Engineer: The target is a YcfA-like protein, with this sequence: MNMLNARHLKTLSLIFSVPTPSALEWRKIEVLFIALGAKVSEGKGSRVRFEINNVVASFHRPHPDKEAKIYQVRDAKTFLETIGVKP

The starting binder is a nanobody, numbered sequentially along its chain: EVQLVESGGGVVQPGGSLRLSCAASGFISDTAVMYWYRQAAGIERELIASIVGTTIKSYVKSVKGRFTISRDNSENTMYLQMNSLRAEDTGLYYCAKSDPNNDDDDDNDYDAADYWGQGTLVTVSS

Here is the predicted structure of the unmutated complex.
């Protein structure tokens, strides 16, 4: 049962886009992970961890920019692929 | 520019089936978000099914289990298989597509799409 709304789906489409987007806001990636059922754990400083089905991904929230770094989008793509979310 | 053309609408009895097609002109990315909406007379347009690429699908509760969205990238065509049709399914059915580069933070389900077809009429009647 998939409960994703249109905003989540647009974010998913962007994460998998070629070339990797440079303007995708980090908060949209985080919202997508939460909508997919991620357990969120806060770490030291800007660190945040997401877990779905015992698969873990760790990130640093970007500062001061709101856009995710390209490598973070690529890491998000890898996390999604690992949990079986691949368009 | 992408153009979307729906077909397959018609008159069907309750319990019947129809398959709608949405032919796209121009390029549609393998990871594009595409949608089916419907609009009954006097009611606001309702998002009923979504697909990202060919595999990630989402449905509203009223059609889940009865309708199946699918996409054939080799034919640049999206489909909606509608089974167990009911009178309340009567309406004008639109296919639609998002532009993922359109960064509008006010996006919601009824405003999600950037490209729209003209619609195909489905009438479920005895």
């Amino acid at each position: 049962m998939n409960m994703l709304n249109a905003r989540h789906l647009k974010t998913l489409s962007l994460i998998f886009s070629v070339p990797t987007p440079s303007a995708l806001e980090w908060r949209k990636i985080e919202v997508l992970f939460i909508a997919l059922g991620a357990k969120v754990s806060e770490g030291k400083g800007s660190r945040v961890r997401f877990e779905i089905n015992n698969v873990v991904a760790s990130f640093h929230r970007p500062h001061p920019d709101k856009e995710a770094k390209i490598y973070q989008v690529r890491d998000a793509k890898t996390f999604l692929e690992t949990i079986g979310v691949k368009p | 520019e992408v153009q979307l053309v729906e077909s397959g609408g018609g008159v069907v009895q309750p319990g019947g089936s129809l398959r709608l097609s949405c032919a796209a002109s121009g390029f549609i990315s393998d990871t594009a978000v595409m949608y089916w909406y419907r609009q009954a007379a006097g009611i606001e347009r309702e998002l009923i099914a979504s697909i990202v690429g060919t595999t990630i699908k989402s449905y509203v509760k009223s059609v889940k289990g009865r309708f199946t969205i699918s996409r054939d990238n080799s034919e640049n065509t999206m489909y909606l298989q509608m089974n167990s049709l009911r009178a309340e399914d009567t309406g004008l059915y639109y296919c639609a597509k998002s532009d993922p580069n359109n960064d509008d933070d006010d996006d919601n389900d009824y405003d999600a799409a950037d490209y729209w077809g003209q619609g195909t009429l489905v009438t479920v009647s005895s």

Where does it sit?

Analyst: It covers a helical stretch of the target from A6 to F16, the loop before it, K28 and the C-terminal tail, V85 to P87. All structures and binding outcomes here are computed predictions, with nothing measured experimentally.

Engineer: Is the binder variant T31L+T55H+D109T a gain or a loss for binding, in your view?

Analyst: Seemingly a large loss, as predicted. Originally, binder T31 hydrogen-bonds through its backbone to target S13 and rests against F16 and P87, while binder T55 and D109 bond to the backbone of target K86 and A6. The variant has no reliable placement, so no single substitution can be blamed.

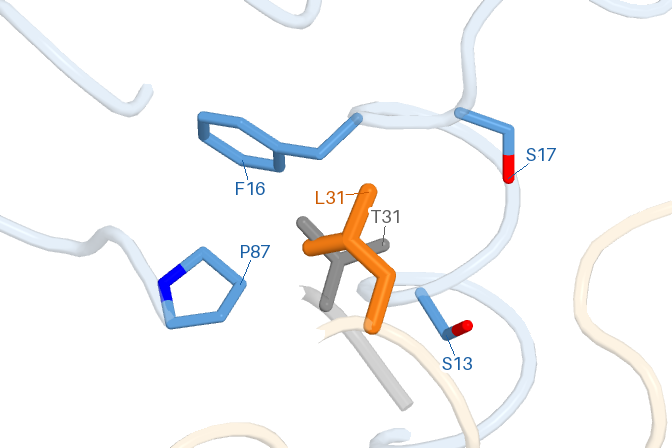
T31L near target S13, F16, S17 and P87, with the old side chain gray, the new one orange and target residues blue. In every panel, a dashed line is a polar contact in that particular model; the description keeps to bonds found in a majority of the models.

Engineer: Tell me plainly whether A32R+G53S+P100D helps or harms binding.

Analyst: It harms predicted binding badly. Binder A32 and G53 originally graze target S13 and P87, and binder P100 lies against target L14. Crowding or a lost hydrophobic contact could be responsible, but the new pose is too uncertain to tell.

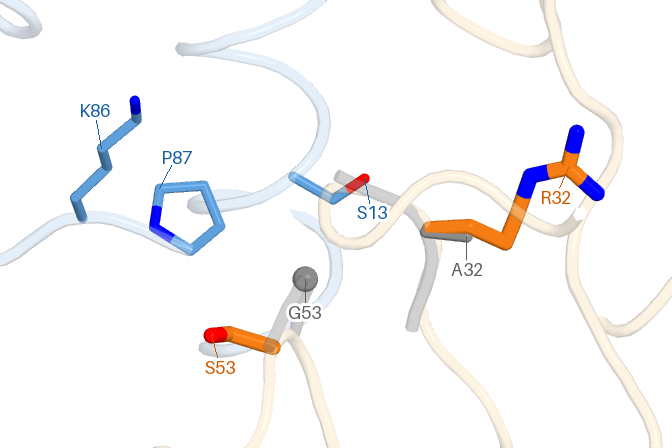
G53S and A32R near target S13, K86 and P87.

Engineer: Does V33I gain or lose affinity compared with the baseline, still the starting design?

Analyst: It loses predicted affinity. Binder V33, in CDR1, sits against target L9. Isoleucine adds just one carbon, but the variant cannot be placed with confidence, so contacts offer no explanation.

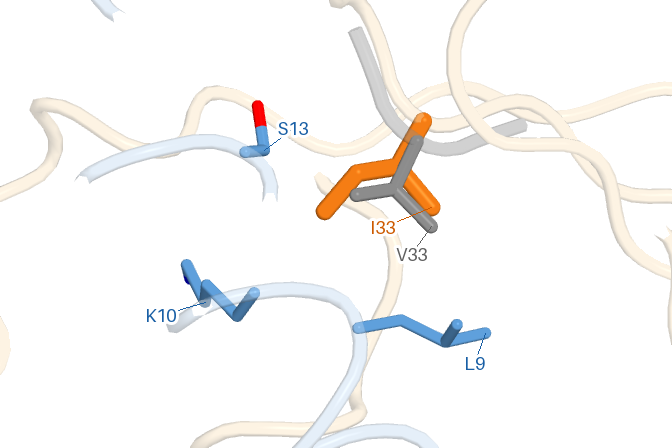
V33I near target L9, K10 and S13.

Engineer: Does S58Q retain, exceed or fall short of the baseline's binding?

Analyst: It is predicted to exceed it by far, and becomes the baseline. Binder S58, in CDR2, hydrogen-bonds to the backbone of target L4. Glutamine keeps that bond and also packs against target M3 and L4, probably because its longer chain reaches surface that serine cannot. Elsewhere, binder T31 gains a bond to the backbone of target S13.

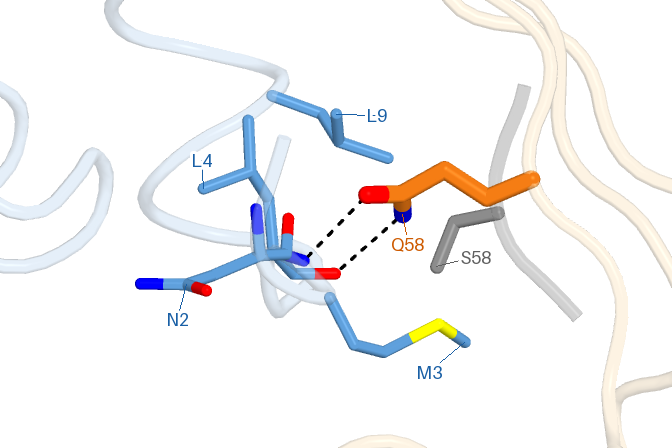
S58Q near target N2, M3, L4 and L9.

Engineer: Would V33I+T55R+D104N be considered affinity-maturing?

Analyst: Yes, it matures predicted affinity, and all three are carried forward. Binder I33 reaches target K10 and S13 as well as L9. Binder R55 keeps threonine's bond to the target K86 backbone, adds one to P87 and lies along both. Binder N104 grazes target R7, where aspartate had no steady partner.

Binder P100 also gains packing against target K10 and S13, and the backbone of binder D105 bonds to target R7, while binder S98 loses its packing against target K10. Credit cannot be divided, and V33I alone hurt on the earlier baseline, so its effect may depend on context.

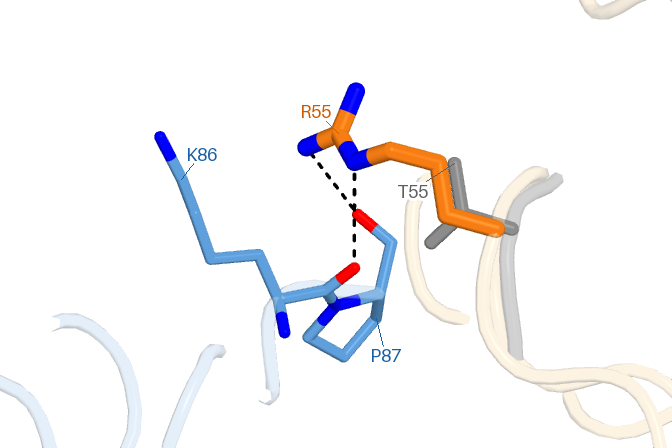
T55R near target K86 and P87.

Engineer: Is D103E a gain or a loss?

Analyst: Seemingly neither; the prediction is a wash, so D103 stays. Either acid at this CDR3 position forms a salt bridge with target K28. Glutamate escapes the like charge of target E25, to no evident benefit.

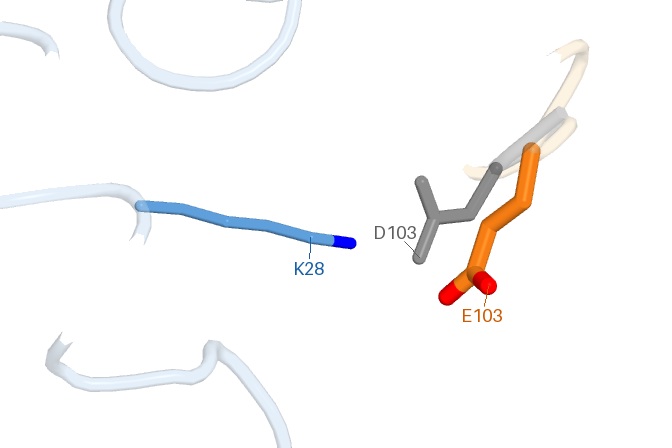
D103E near target K28.

Engineer: Does R55Q help or harm?

Analyst: Neither, really, in the prediction, and R55 stays. Glutamine keeps the hydrogen bond and packing with target P87 but gives up those with K86, while binder T31 picks up contact with target P87. The positive charge appears dispensable.

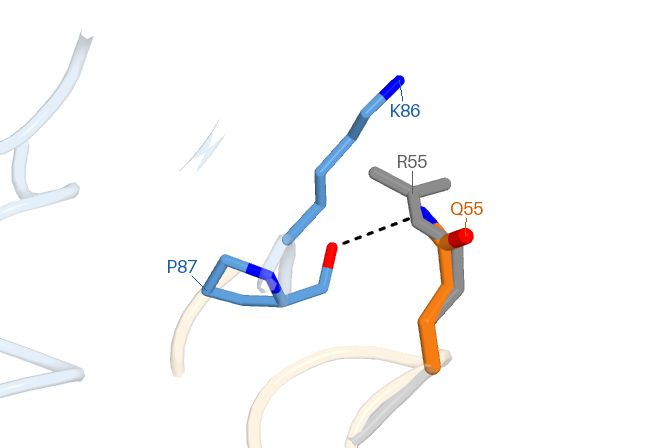
R55Q near target K86 and P87.

Engineer: Explain whether R55G gains or loses affinity.

Analyst: It loses modelled affinity. Glycine only brushes target K86 and P87, without arginine's hydrogen bonds or packing. The target's tail seems to need a side chain here that can engage its backbone.

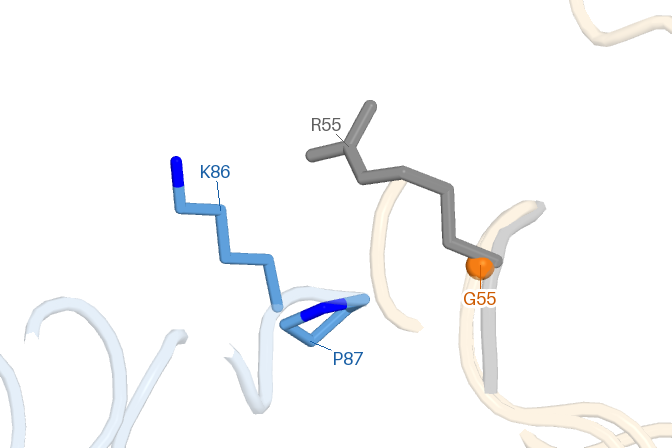
R55G near target K86 and P87.

Engineer: Does D106E retain, exceed or fall short of the baseline's binding?

Analyst: It retains it, as computed, and is not adopted. Both acids make only glancing contact with target R7, so the extra length finds nothing new.

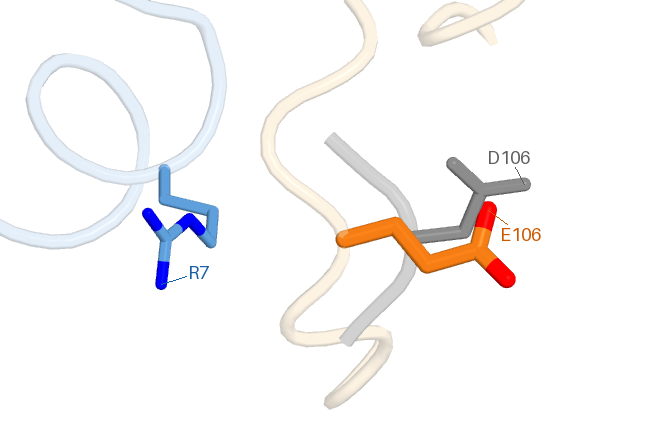
D106E near target R7.

Engineer: Would Y35F+S50L+D105R mature affinity?

Analyst: No, it severely erodes predicted affinity. Binder L50 packs against target L9, which serine only grazed, but binder F35 loses tyrosine's light touch on target A6 and L9. Binder R105 loses the backbone bond to target R7, and binder P100 comes away from target K10, S13 and L14. Arginine may be unwelcome near this basic surface, though the round does not isolate it.

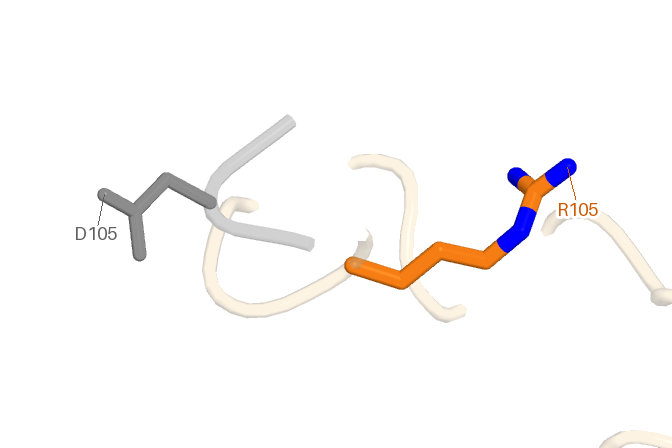
D105R, with the old binder laid onto the new pose and no target residue close enough to draw.

Engineer: Is S98N a gain or a loss, in your view?

Analyst: Seemingly a large loss in predicted binding. Asparagine, like serine, hardly meets target K10, but nearby binder P100 loses its packing against target K10 and S13. A larger polar group here may unsettle CDR3 without adding a useful contact.

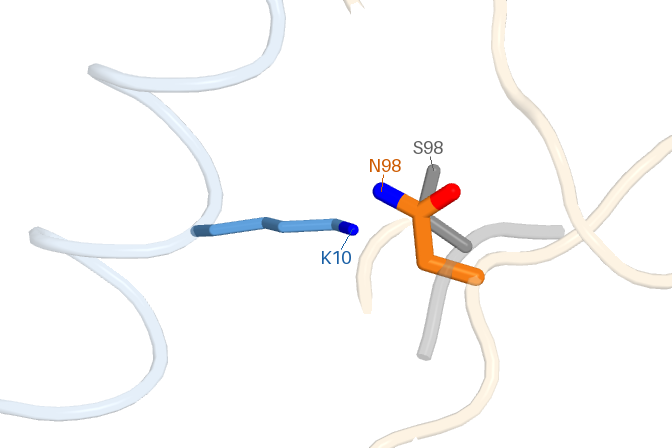
S98N near target K10.

Engineer: Tell me plainly whether R55N helps or harms.

Analyst: Neither, really; predicted binding holds and the baseline stands. Asparagine keeps a bond to the target K86 backbone and packing against P87, losing arginine's other contacts. As with glutamine, one bond to the tail plus some packing seems sufficient.

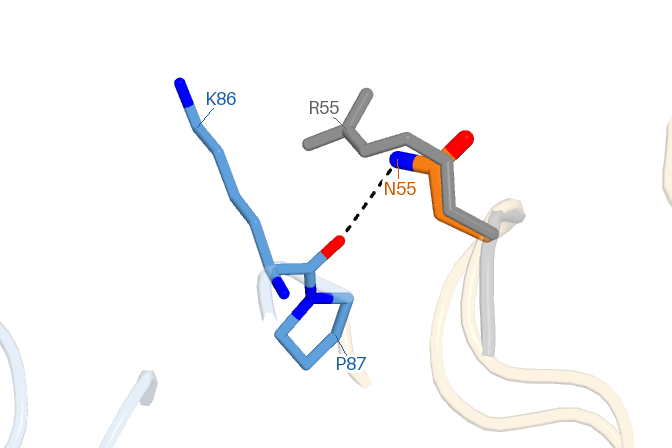
R55N near target K86 and P87.

Engineer: Does G53V gain or lose affinity?

Analyst: It loses a great deal of predicted affinity. Binder G53 just skims target P87, whereas valine packs against both F16 and P87. However, binder V52 loses its contact with target P87, and binder R55 loses both bonds to the tail. The added bulk probably displaces neighbors whose contacts are worth more than its own.

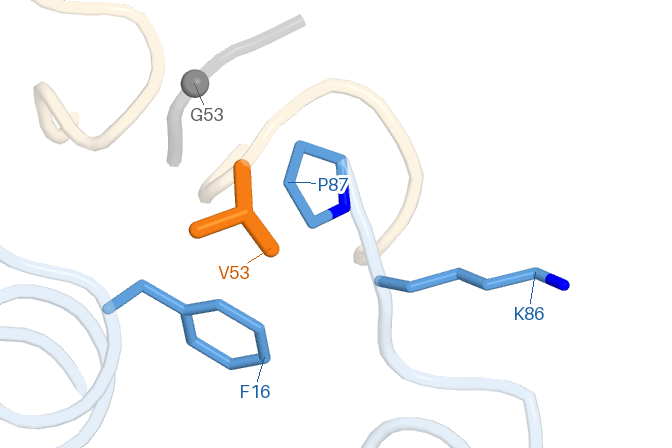
G53V near target F16, K86 and P87.

Engineer: Does Y35V retain, exceed or fall short of the baseline's binding?

Analyst: It is expected to retain it, and Y35 stays. On this baseline the tyrosine only brushes target A6 and L9, so valine, with no steady contact, apparently gives up little.

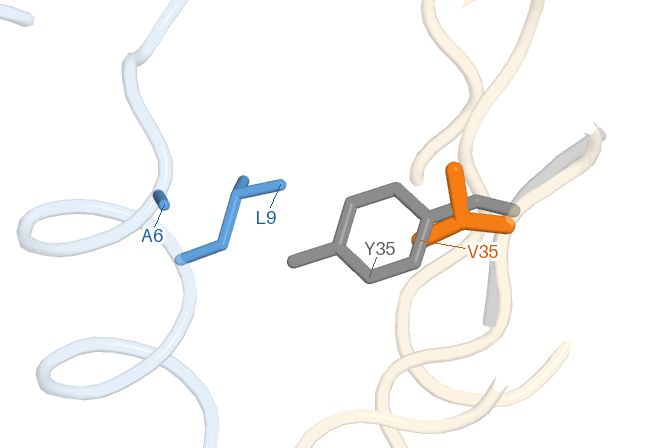
Y35V near target A6 and L9.

Engineer: Would T54I count as affinity-maturing?

Analyst: No, computed affinity stays flat, so T54 remains. Both side chains scarcely reach target P87. Binder R55 loses its bond to target K86, which again suggests that one bond to the tail is enough.

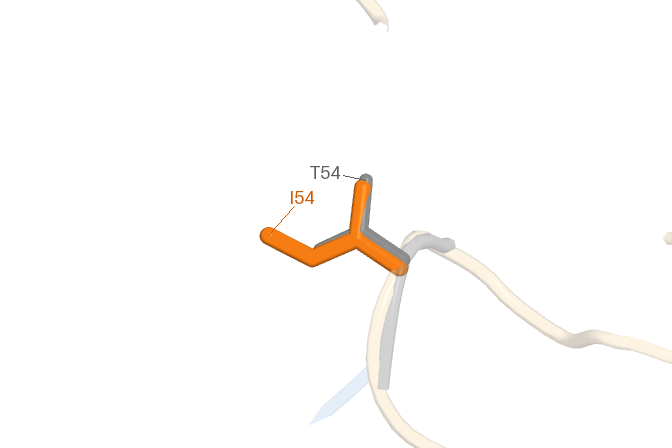
T54I, with no target residue close enough to draw.

Engineer: Is D109I a gain or a loss?

Analyst: Seemingly a wash in the prediction, and it is not kept. Binder D109 hydrogen-bonds to the backbone of target A6, while isoleucine finds no lasting partner. The backbone bond from binder D105 to target R7 also goes, so neither bond looks essential.

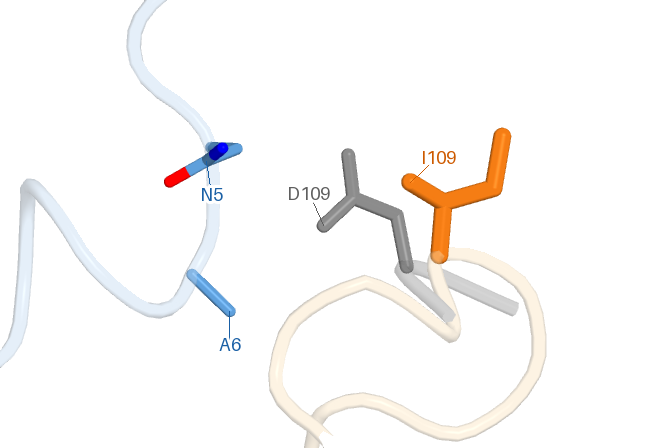
D109I near target N5 and A6.

Engineer: Does D105Y help or harm?

Analyst: It harms predicted binding. Tyrosine keeps the backbone bond to target R7 and adds packing against it, so the contacts do not explain the loss. Removing a negative charge near target R7 and K28 is one possible cause, consistent with the round containing D105R.

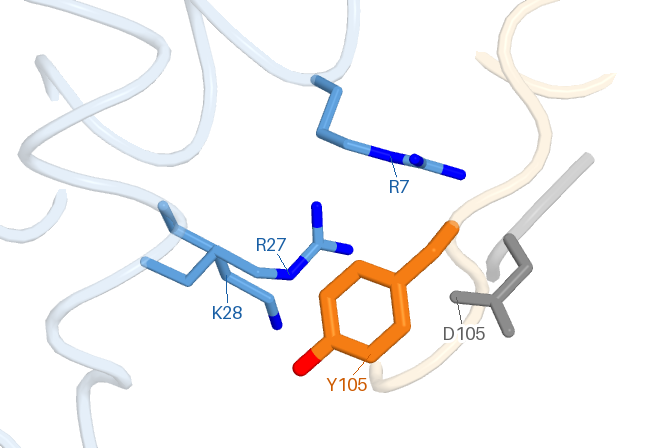
D105Y near target R7, R27 and K28.

Engineer: Explain whether S98L gains or loses affinity.

Analyst: It gains predicted affinity and joins the baseline. Where serine only grazed target K10, leucine packs against both A6 and K10. A nonpolar side chain plausibly suits alanine's methyl group and lysine's hydrocarbon stem, as the similarly sized but polar asparagine does not.

Binder Y35 now packs against target L9, and binder T31 adds a hydrogen bond to target S13. Binder N102 bonds to target K10 through its side chain instead of its backbone, while binder D103 loses both its salt bridge with target K28 and its closeness to E25.

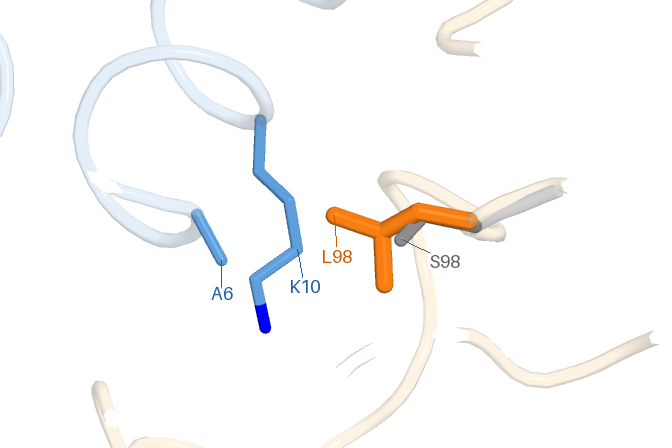
S98L near target A6 and K10.

Engineer: Does Y35I retain, exceed or fall short of this baseline's binding?

Analyst: It falls short, as modelled. Isoleucine loses tyrosine's contact with target L9. The new bonds from binder T31 and N102 disappear, as does a backbone bond from binder N104 to target K10, although some earlier CDR3 contacts return. Y35V was tolerated before S98L, so the ring may matter only once it rests against the target.

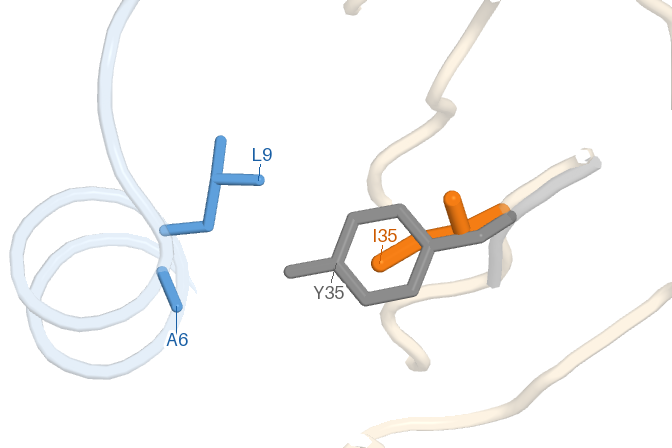
Y35I near target A6 and L9.

Engineer: Which design is best overall?

Analyst: The one carrying V33I+T55R+S58Q+S98L+D104N. Its predicted binding is far better than the starting design's, and its interface is modelled with confidence.

Its sequence is: EVQLVESGGGVVQPGGSLRLSCAASGFISDTAIMYWYRQAAGIERELIASIVGTRIKQYVKSVKGRFTISRDNSENTMYLQMNSLRAEDTGLYYCAKLDPNNDNDDDNDYDAADYWGQGTLVTVSS

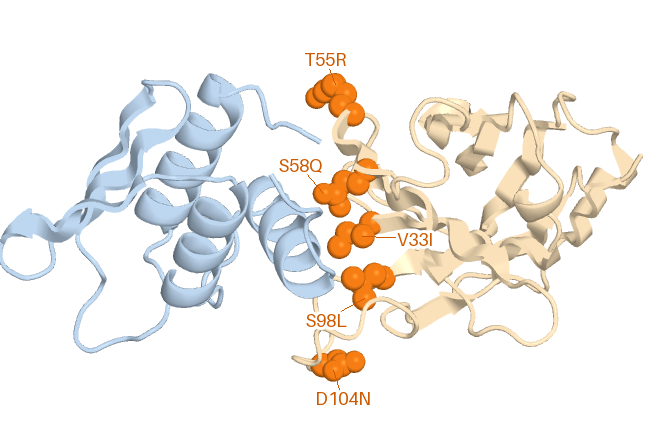
The final complex, with the target pale blue, the binder pale orange and side chains that differ from the start as orange spheres.

Engineer: What does this target want from a binder?

Analyst: The predictions favor nonpolar packing along the target's helix, with hydrogen bonds to the backbone of the flanking loops. The clearest evidence is for glutamine at binder position 58, reaching target M3 and L4, and leucine at binder position 98, against target A6 and K10. Binder T31, I33, Y35, V52, I56 and P100 cover the rest of the helix and the tail, though their individual contributions are mostly untested.

Binder position 55 favors a side chain able to hydrogen-bond to the tail, with arginine, glutamine and asparagine about equal. In CDR3, binder N102 and N104 bond to target K10, and aspartate is favored at binder position 105, where it ends up in a salt bridge with target K28. Binder positions 54, 103, 106 and 109 tolerate the substitutions tried.

On the binder, the predictions disfavor bulk at G53, glycine at 55, asparagine at 98, tyrosine at 105, and trading Y35 for isoleucine once L98 is present. Added packing is not enough by itself, especially when it costs the neighboring residues their hold on the helix or tail.